# Editing a minibinder against TusB

The target is the bacterial protein TusB.

Target sequence: MLYTVGRSPYQCDFNVIFNLLASGDDILFIQDGVLAGIDGNCYLPALMNHGVTLYVLKEDIEARGLAGQISDKVQVIDYTDFVNLTVKHHQQFAW

Starting binder sequence: HNYNIKAENLEELAELLKEVIKDFEKEGKDKESKEEFAESLAEFFLVARSFVEKGKESESRFEGLADAIFFVAEHYLGEEELEEFYYLIQ

Backbone model:
Amino acid sequence: MLYTVGRSPYQCDFNVIFNLLASGDDILFIQDGVLAGIDGNCYLPALMNHGVTLYVLKEDIEARGLAGQISDKVQVIDYTDFVNLTVKHHQQFAW
Amino acid sequence: HNYNIKAENLEELAELLKEVIKDFEKEGKDKESKEEFAESLAEFFLVARSFVEKGKESESRFEGLADAIFFVAEHYLGEEELEEFYYLIQ
């Protein structure tokens, strides 16, 4: 499944999403959700342990001035990569 | 009508959409280019929706691609072109 996360970990309870994750799922952080990709974020280790791949949208990190602060565990992608993720999965869920 | 975009499924549509996004990013982003881009994005949206209406694709897969189209439109279009985009897709 593709999960798109548009709210920061300070605005919502990420522990709910942990119960839904399966190996091979993708999480794309967009809008304020890109704050979850900051290096040292306490949710990153738990997310990595679920066998999921983590992405942030480049355009959203640039708009917020975060380009130097994103963890190396999170892949930075552009709009064309975003398009690919939406068709890779049979289901998407927006948080 | 769906004659301008020759895609039979969301994967083919996505490949064409990626090319249109890349071409727009290379061009000058003047008002005329943004107007053309808005019309193209709306066309991709309507074609994607038609696949759901025809029973070819799931609502969830369409909503995923539609969200990507919305983010692209909101990032690149000015206020007038964005209003046109939303008018065209209703």
């Amino acid at each position: 499944m593709l999960y798109t996360v548009g709210r920061s970990p300070y605005q919502c309870d990420f522990n709910v999403i942990f119960n839904l994750l399966a190996s091979g799922d993708d999480i794309l952080f967009i809008q304020d959700g890109v704050l979850a990709g900051i290096d040292g974020n306490c949710y990153l280790p738990a997310l990595m342990n679920h066998g999921v791949t983590l992405y942030v949208l480049k355009e959203d990190i640039e708009a917020r001035g975060l380009a130097g602060q994103i963890s190396d565990k999170v892949q930075v992608i552009d709009y064309t990569d975003f398009v690919n993720l939406t068709v890779k999965h049979h289901q998407q869920f927006a948080w | 009508h769906n004659y301008n975009i020759k895609a039979e499924n969301l994967e083919e549509l996505a490949e064409l959409l990626k090319e249109v996004i890349k071409d727009f990013e290379k061009e000058g982003k003047d008002k005329e280019s943004k107007e053309e881009f808005a019309e193209s994005l709306a066309e991709f949206f309507l074609v994607a929706r038609s696949f759901v209406e025809k029973g070819k694709e799931s609502e969830s897969r369409f909503e995923g691609l539609a969200d990507a189209i919305f983010f692209v439109a909101e990032h690149y279009l000015g206020e007038e072109e964005l209003e046109e985009f939303y008018y065209l897709i209703q």

All structures and outcomes are computed, not measured, with binding changes reflecting how a structure prediction model scores each variant's interface.

## Round 1: Arg61Gln + Phe71Val + Val72Ile

In binder helix 3, Arg61 lies against TusB His90 and hydrogen-bonds to the nearby backbone. Phe71 contacts target Ile30, Gln31, Tyr79 and Phe82, while Val72 meets the same tyrosine.

The variant ranks better and becomes the current lead. Gln61 retains only the His90 contact, Val71 only Phe82, and Ile72 stays on Tyr79, which gains a hydrogen bond from binder His75. Less bulk at position 71 may help the helix settle.

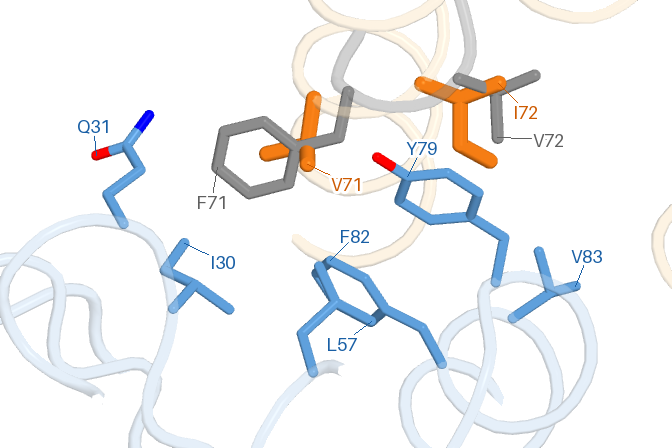
Phe71Val and Val72Ile near TusB Tyr79 and Phe82, with old side chains gray, new ones orange and target residues blue. In every panel, a dashed line is a polar contact in that particular model; the text follows the consensus of the predictions, so the two can differ.

## Round 2: Ala14Phe + Ser58Thr + Tyr76Arg

Ala14 in helix 1 rests on TusB Val87, loop residue Ser58 grazes target His90, and Tyr76 in helix 3 leans on target Tyr79.

This combination is a far poorer predicted binder and is dropped. It cannot be placed reliably on TusB, so crowding by Phe14 and loss of the tyrosine pairing are only possible causes.

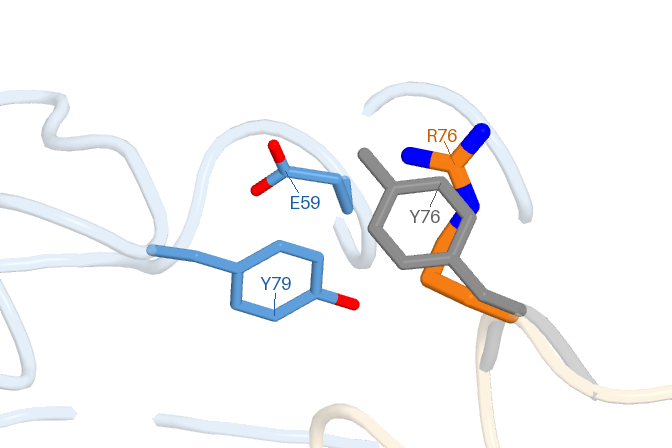
Tyr76Arg beside TusB Glu59 and Tyr79, with the variant overlaid on the earlier pose.

## Round 3: Leu65Phe + Ala68Pro + Ile72Val

Along helix 3, Leu65 brushes TusB Val83 and Thr86, Ala68 sits against target Phe82, and Ile72 meets target Tyr79.

By the score, the result is far inferior. Pro68 touches target Phe82, Val83 and Thr86, Phe65 remains marginal, and Val72 keeps its partner, but binder Ile21 leaves target Thr80. Proline lacks the amide hydrogen that a helix uses, so distortion may outweigh its added contacts.

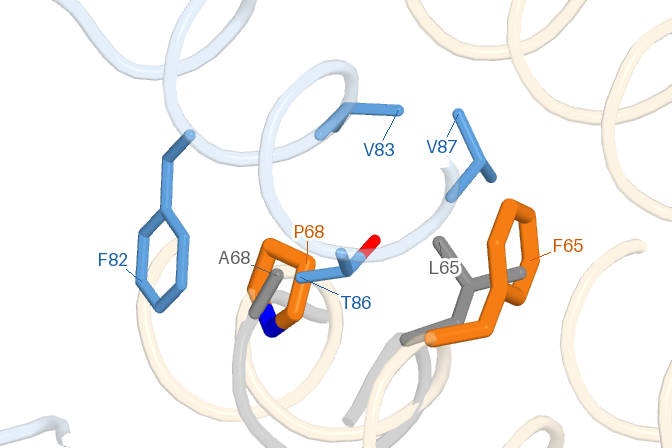
Ala68Pro and Leu65Phe facing TusB Phe82, Val83, Thr86 and Val87.

## Round 4: Ala14Phe + Lys18Gln + Ala68Trp

Lys18 in helix 1 stretches across TusB Thr80, Val83 and Asn84, hydrogen-bonding to the last. Ala14 and Ala68 contact target Val87 and Phe82, respectively.

The variant is predicted to bind much worse, and no dependable arrangement of the complex emerges. Large rings replacing two methyl groups could hold the helices away from TusB, although losing the lysine may also matter.

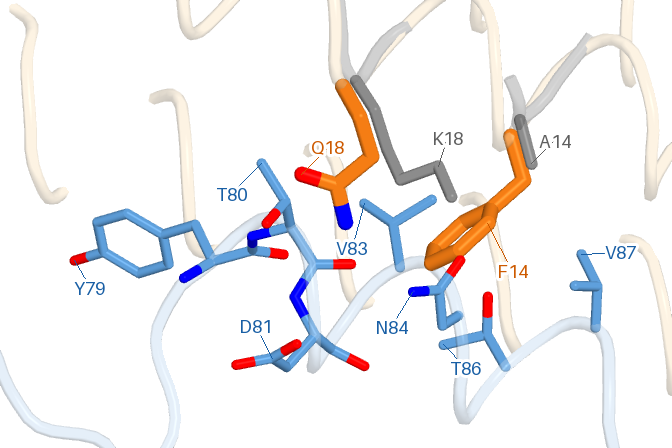
Lys18Gln and Ala14Phe superimposed on the earlier pose, near TusB Thr80, Val83, Asn84 and Val87.

## Round 5: Ser58Thr + Gln61His + Val71Ser

Ser58 skims TusB His90, Gln61 lies against that same histidine, and Val71 touches target Phe82.

The new design is superior by the score and takes over as the current lead. His61 contacts target Val87 and His90, hydrogen-bonding to His90 and the backbone of Thr86 and Val87. Thr58 remains peripheral. The Ser71 backbone bonds to target Tyr79 as binder His75 loses its bond there, and binder Asp67 gains one to target Gln92. Histidine can both donate and accept hydrogen bonds, making its network a plausible, though not isolated, cause.

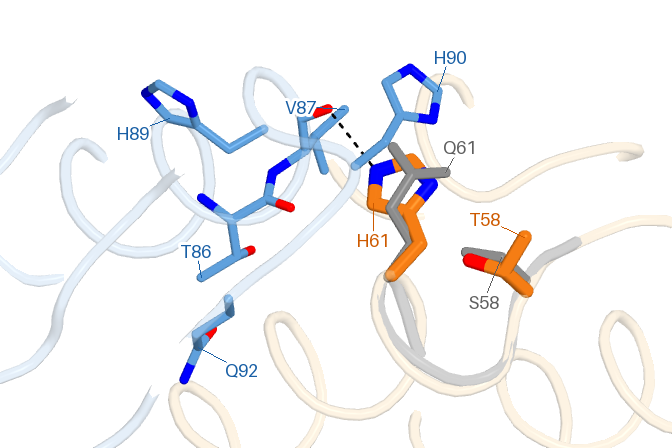
Gln61His and Ser58Thr beside TusB Thr86, Val87 and His90.

## Round 6: Leu65Met + Ala68Phe + Ile72Gln

Leu65 lightly touches TusB Val83 and Thr86, while Ala68 and Ile72 face the rings of target Phe82 and Tyr79.

These edits rank far worse than the current lead and leave the binder's placement uncertain. Phe68 may be too large for its space, and Gln72 puts a polar amide where a hydrocarbon met an aromatic ring.

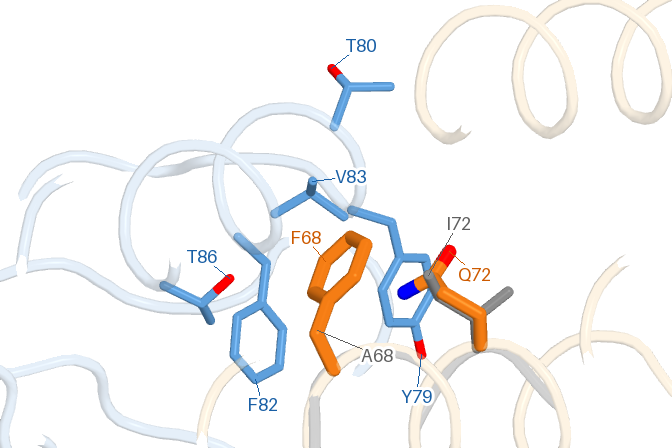
Ala68Phe and Ile72Gln near TusB Tyr79 and Phe82, laid onto the earlier pose.

## Round 7: Lys18Tyr + Glu63Phe

Lys18 spans TusB Thr80, Val83 and Asn84, whereas Glu63 in helix 3 only just reaches target Gln92.

A much poorer predicted binder results. Tyr18 keeps only Thr80, Phe63 finds no stable partner, and the hydrogen bonds from binder positions 18 and 67 to target Asn84 and Gln92 disappear. A rigid ring probably cannot reproduce lysine's combination of flexible hydrocarbon stem and hydrogen-bonding tip.

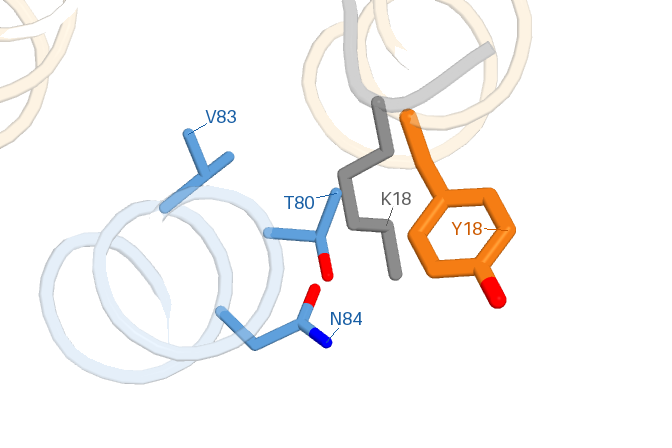
Lys18Tyr opposite TusB Thr80, Val83 and Asn84.

## Round 8: Glu11Arg + Lys18Tyr

Both edits fall in helix 1, where Glu11 rests on TusB Val87 and Lys18 bonds to target Asn84.

The pair is far inferior by the score, with no trustworthy geometry to inspect. Tyr18 is shared with the previous round, which casts suspicion on it without clearing the charge reversal at position 11.

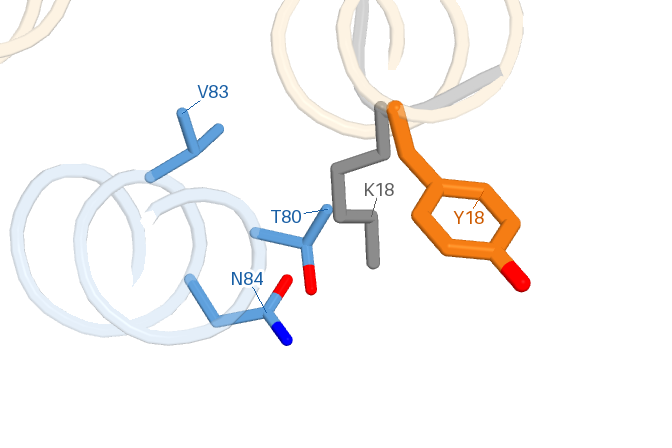
Lys18Tyr overlaid on the earlier pose, with TusB Thr80, Val83 and Asn84.

## Round 9: Ala14Tyr + Gly64Ser + Leu65Tyr

The original residues make only glancing contacts: Ala14 with TusB Val83 and Val87, Gly64 with target Thr86 and Gln92, and Leu65 with target Val83 and Thr86.

Predicted binding is much worse, and the binder has no well-defined position. Every edit adds bulk, so these lightly touching sites may have little spare room.

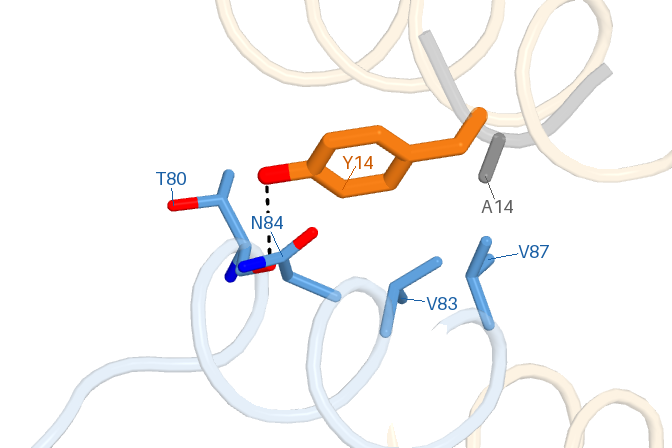
Ala14Tyr near TusB Val83 and Val87.

## Round 10: Glu11Met + Ala14Ser + Gly64Asn

Glu11 contacts TusB Val87, Ala14 skirts target Val83 and Val87, and Gly64 in helix 3 grazes target Thr86 and Gln92.

The design ranks far worse. Met11 additionally reaches target Gln91, Asn64 meets target Leu2 and Thr86, and Ser14 stays marginal. Binder Ser60 and His61 lose their hydrogen bonds to the target backbone at Gln92, Thr86 and Val87, although other bonds form. A side chain at position 64 may displace this network.

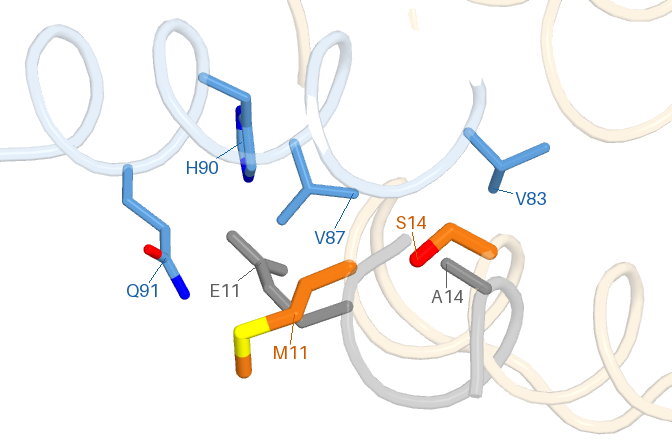
Glu11Met and Ala14Ser beside TusB Val83, Val87 and Gln91.

## Round 11: Glu11His + Lys18Glu + Lys22Glu

On helix 1, Glu11 meets TusB Val87, Lys18 covers target Thr80, Val83 and Asn84, and Lys22 also leans on Thr80.

Together the edits give a far poorer predicted binder. His11 adds a hydrogen bond to the Val87 backbone, but Glu18 retains only Thr80, which Glu22 scarcely reaches. Besides losing the Asn84 bond, the binder may suffer from placing negative charge near TusB Asp78.

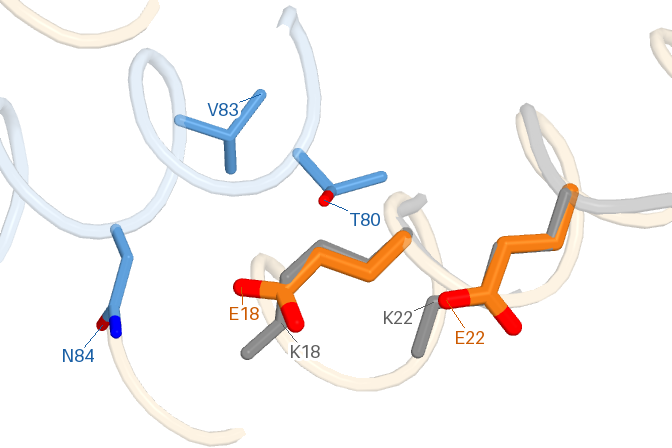
Lys18Glu and Lys22Glu facing TusB Thr80, Val83 and Asn84.

## Round 12: Glu19Lys + Leu65Phe

Glu19 in helix 1 has no persistent target contact, and Leu65 brushes TusB Val83 and Thr86.

This variant is predicted to bind better and becomes the current lead. Lys19 remains off the interface, and Phe65 adds only a faint touch on target Val87. Elsewhere, binder Lys22 forms a salt bridge with target Asp78, while binder Ala68 and Ser71 gain target Val83 and Phe82, respectively. The benefit seems indirect, perhaps arising from charge balance or helix packing. Phe65 also appeared in round 3, which strengthens the case against Pro68.

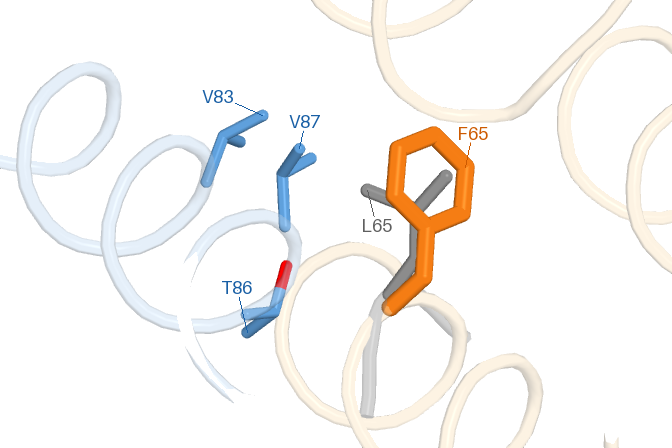
Leu65Phe near TusB Val83, Thr86 and Val87.

## Round 13: Glu11Arg + Ile21Val + Ile72Ala

Glu11, Ile21 and Ile72 lie against TusB Val87, Thr80 and Tyr79, respectively.

Against the current lead, the variant ranks far worse, and its modelled placement is unreliable. Shortening both isoleucines may remove hydrophobic support from helices 1 and 3. Arg11, also present in round 8, is another suspect.

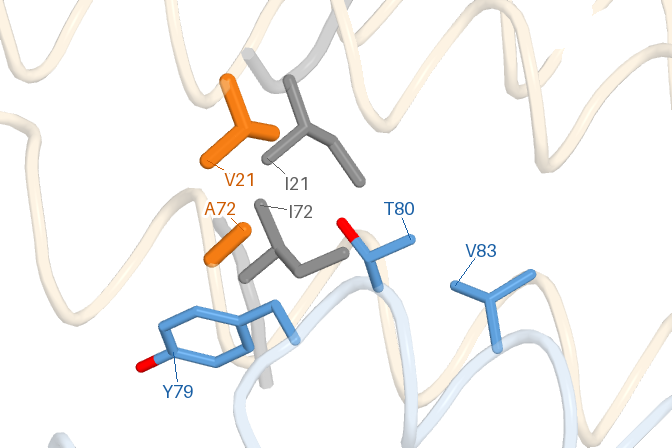
Ile72Ala and Ile21Val superimposed on the earlier pose, beside TusB Tyr79, Thr80 and Val83.

## Round 14: Leu10Tyr + His61Asn + Glu63Asn

His61 hydrogen-bonds to the TusB backbone at Thr86, Val87 and His90. Leu10 in helix 1 skims target Val87, and Glu63 skims target Gln92.

The outcome is far inferior by the score. Asn61 touches target His90 and bonds to Gln92 but loses histidine's backbone bonds. Tyr10 stays marginal, Asn63 disengages, and binder Ser71 stops packing against target Phe82. The shorter amide probably cannot bridge the same sites as the histidine ring.

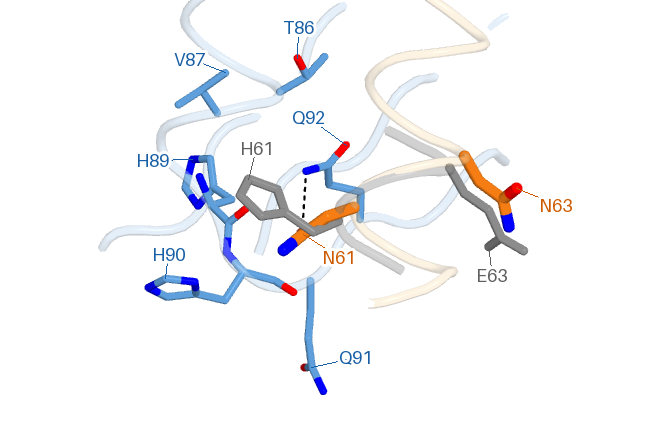
His61Asn and Glu63Asn near TusB Thr86, Val87, His90 and Gln92.

## Round 15: Asp67Leu + Ala68Arg

In helix 3, Asp67 hydrogen-bonds to TusB Gln92, and Ala68 nestles against target Phe82 and Val83.

The pair is predicted to bind much worse, without a convincing bound arrangement. Leucine's side chain cannot hydrogen-bond, and arginine brings bulk and charge to a hydrophobic patch, so either could be responsible.

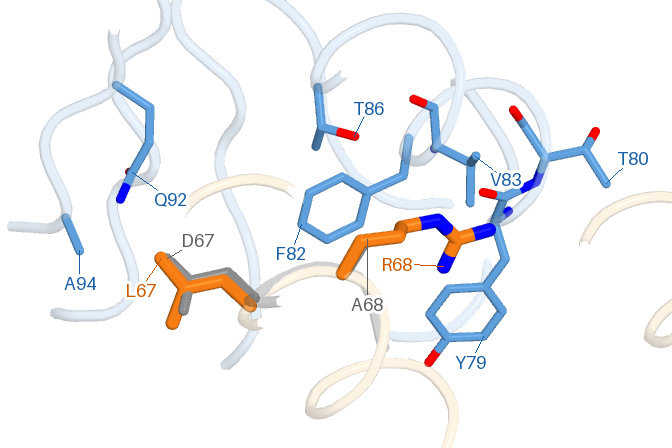
Ala68Arg and Asp67Leu laid onto the earlier pose, near TusB Phe82, Val83 and Gln92.

## Round 16: Glu11Asp + Ala14Val + Ser71His

Glu11 rests on TusB Val87, and Ala14 grazes target Val83 and Val87. Ser71 touches target Phe82 and bonds through its backbone to Tyr79.

This set ranks far worse. Val14 presses on both valines, and His71 contacts target Gln31, Tyr79 and Phe82, bonding to the tyrosine. However, Asp11 nearly loses Val87, binder Lys18 leaves Val83, and binder His61 loses its packing and backbone bond with target His90. The larger residues may gain local contacts by prying others apart.

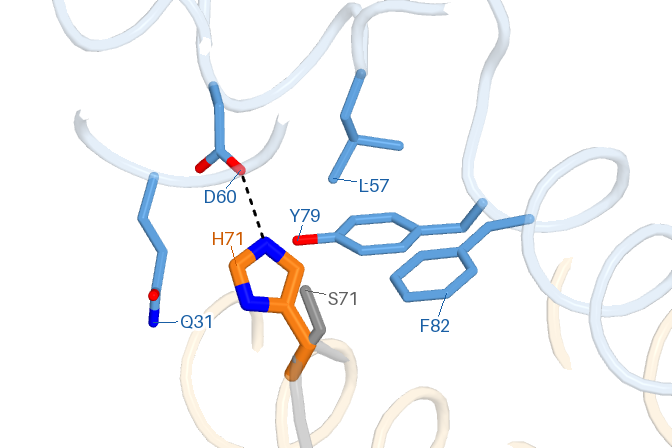
Ser71His among TusB Gln31, Tyr79 and Phe82.

## Round 17: Phe65Tyr + Glu74Val

In helix 3, Phe65 lightly touches TusB Val83, Thr86 and Val87, and Glu74 just reaches target Gln31.

The variant is a poorer predicted binder, so the current lead stands. Tyr65 no longer brushes Val87, and Val74 has no lasting target contact. These small differences do not readily explain the decline.

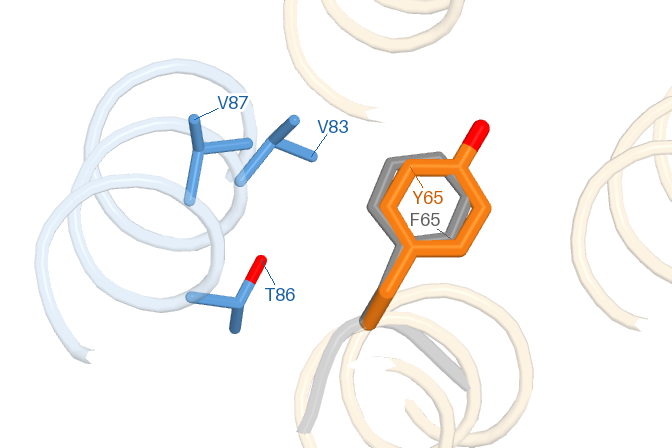
Phe65Tyr beside TusB Val83, Thr86 and Val87.

## The final design

The best design is that of round 12, carrying Glu19Lys + Ser58Thr + Arg61His + Leu65Phe + Phe71Ser + Val72Ile relative to the start. It ranks far better than the starting binder, and its interface is predicted with confidence.

Final binder sequence: HNYNIKAENLEELAELLKKVIKDFEKEGKDKESKEEFAESLAEFFLVARSFVEKGKETESHFEGFADAIFSIAEHYLGEEELEEFYYLIQ

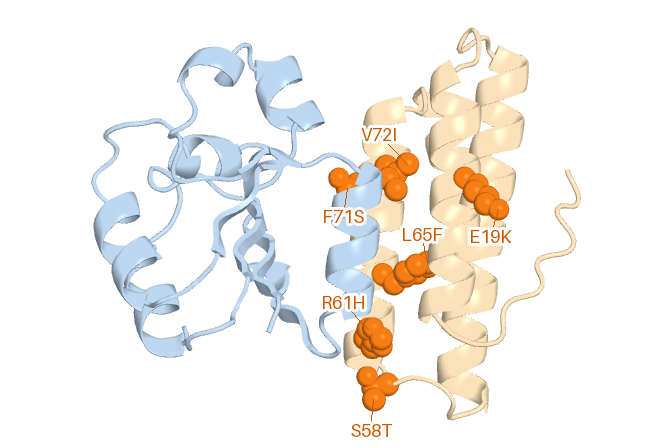
The final complex, with TusB pale blue, the binder pale orange and side chains that differ from the start as orange spheres.

## What TusB wants from a binder

The predictions favor a close fit of binder helices 1 and 3 over the TusB helix running from Tyr79 to Val87, with polar contacts at either end. Because the edits came in groups, individual preferences are inferences.

On binder helix 1, they favor Lys18 reaching across target Val83 to Asn84, Lys22 pairing with target Asp78, and aliphatic Leu17 and Ile21 against target Val83 and Thr80. On helix 3, they favor His61 bonding to the target backbone, with polar Ser60 and Asp67 engaging target Gln92. Small residues at binder positions 68 and 71 suit target Phe82, while hydrophobic Ile72 and the rings of His75 and Tyr76 cover target Tyr79. Binder Lys19 and Phe65 are favored as a pair despite little direct contact.

The predictions argue against enlarging binder Ala14, Gly64 or Ala68, putting proline in helix 3, replacing Glu11 or Lys18, or making positions 18 and 22 acidic. Added contacts tend to rank worse when they come at the expense of those made by Lys18 and His61.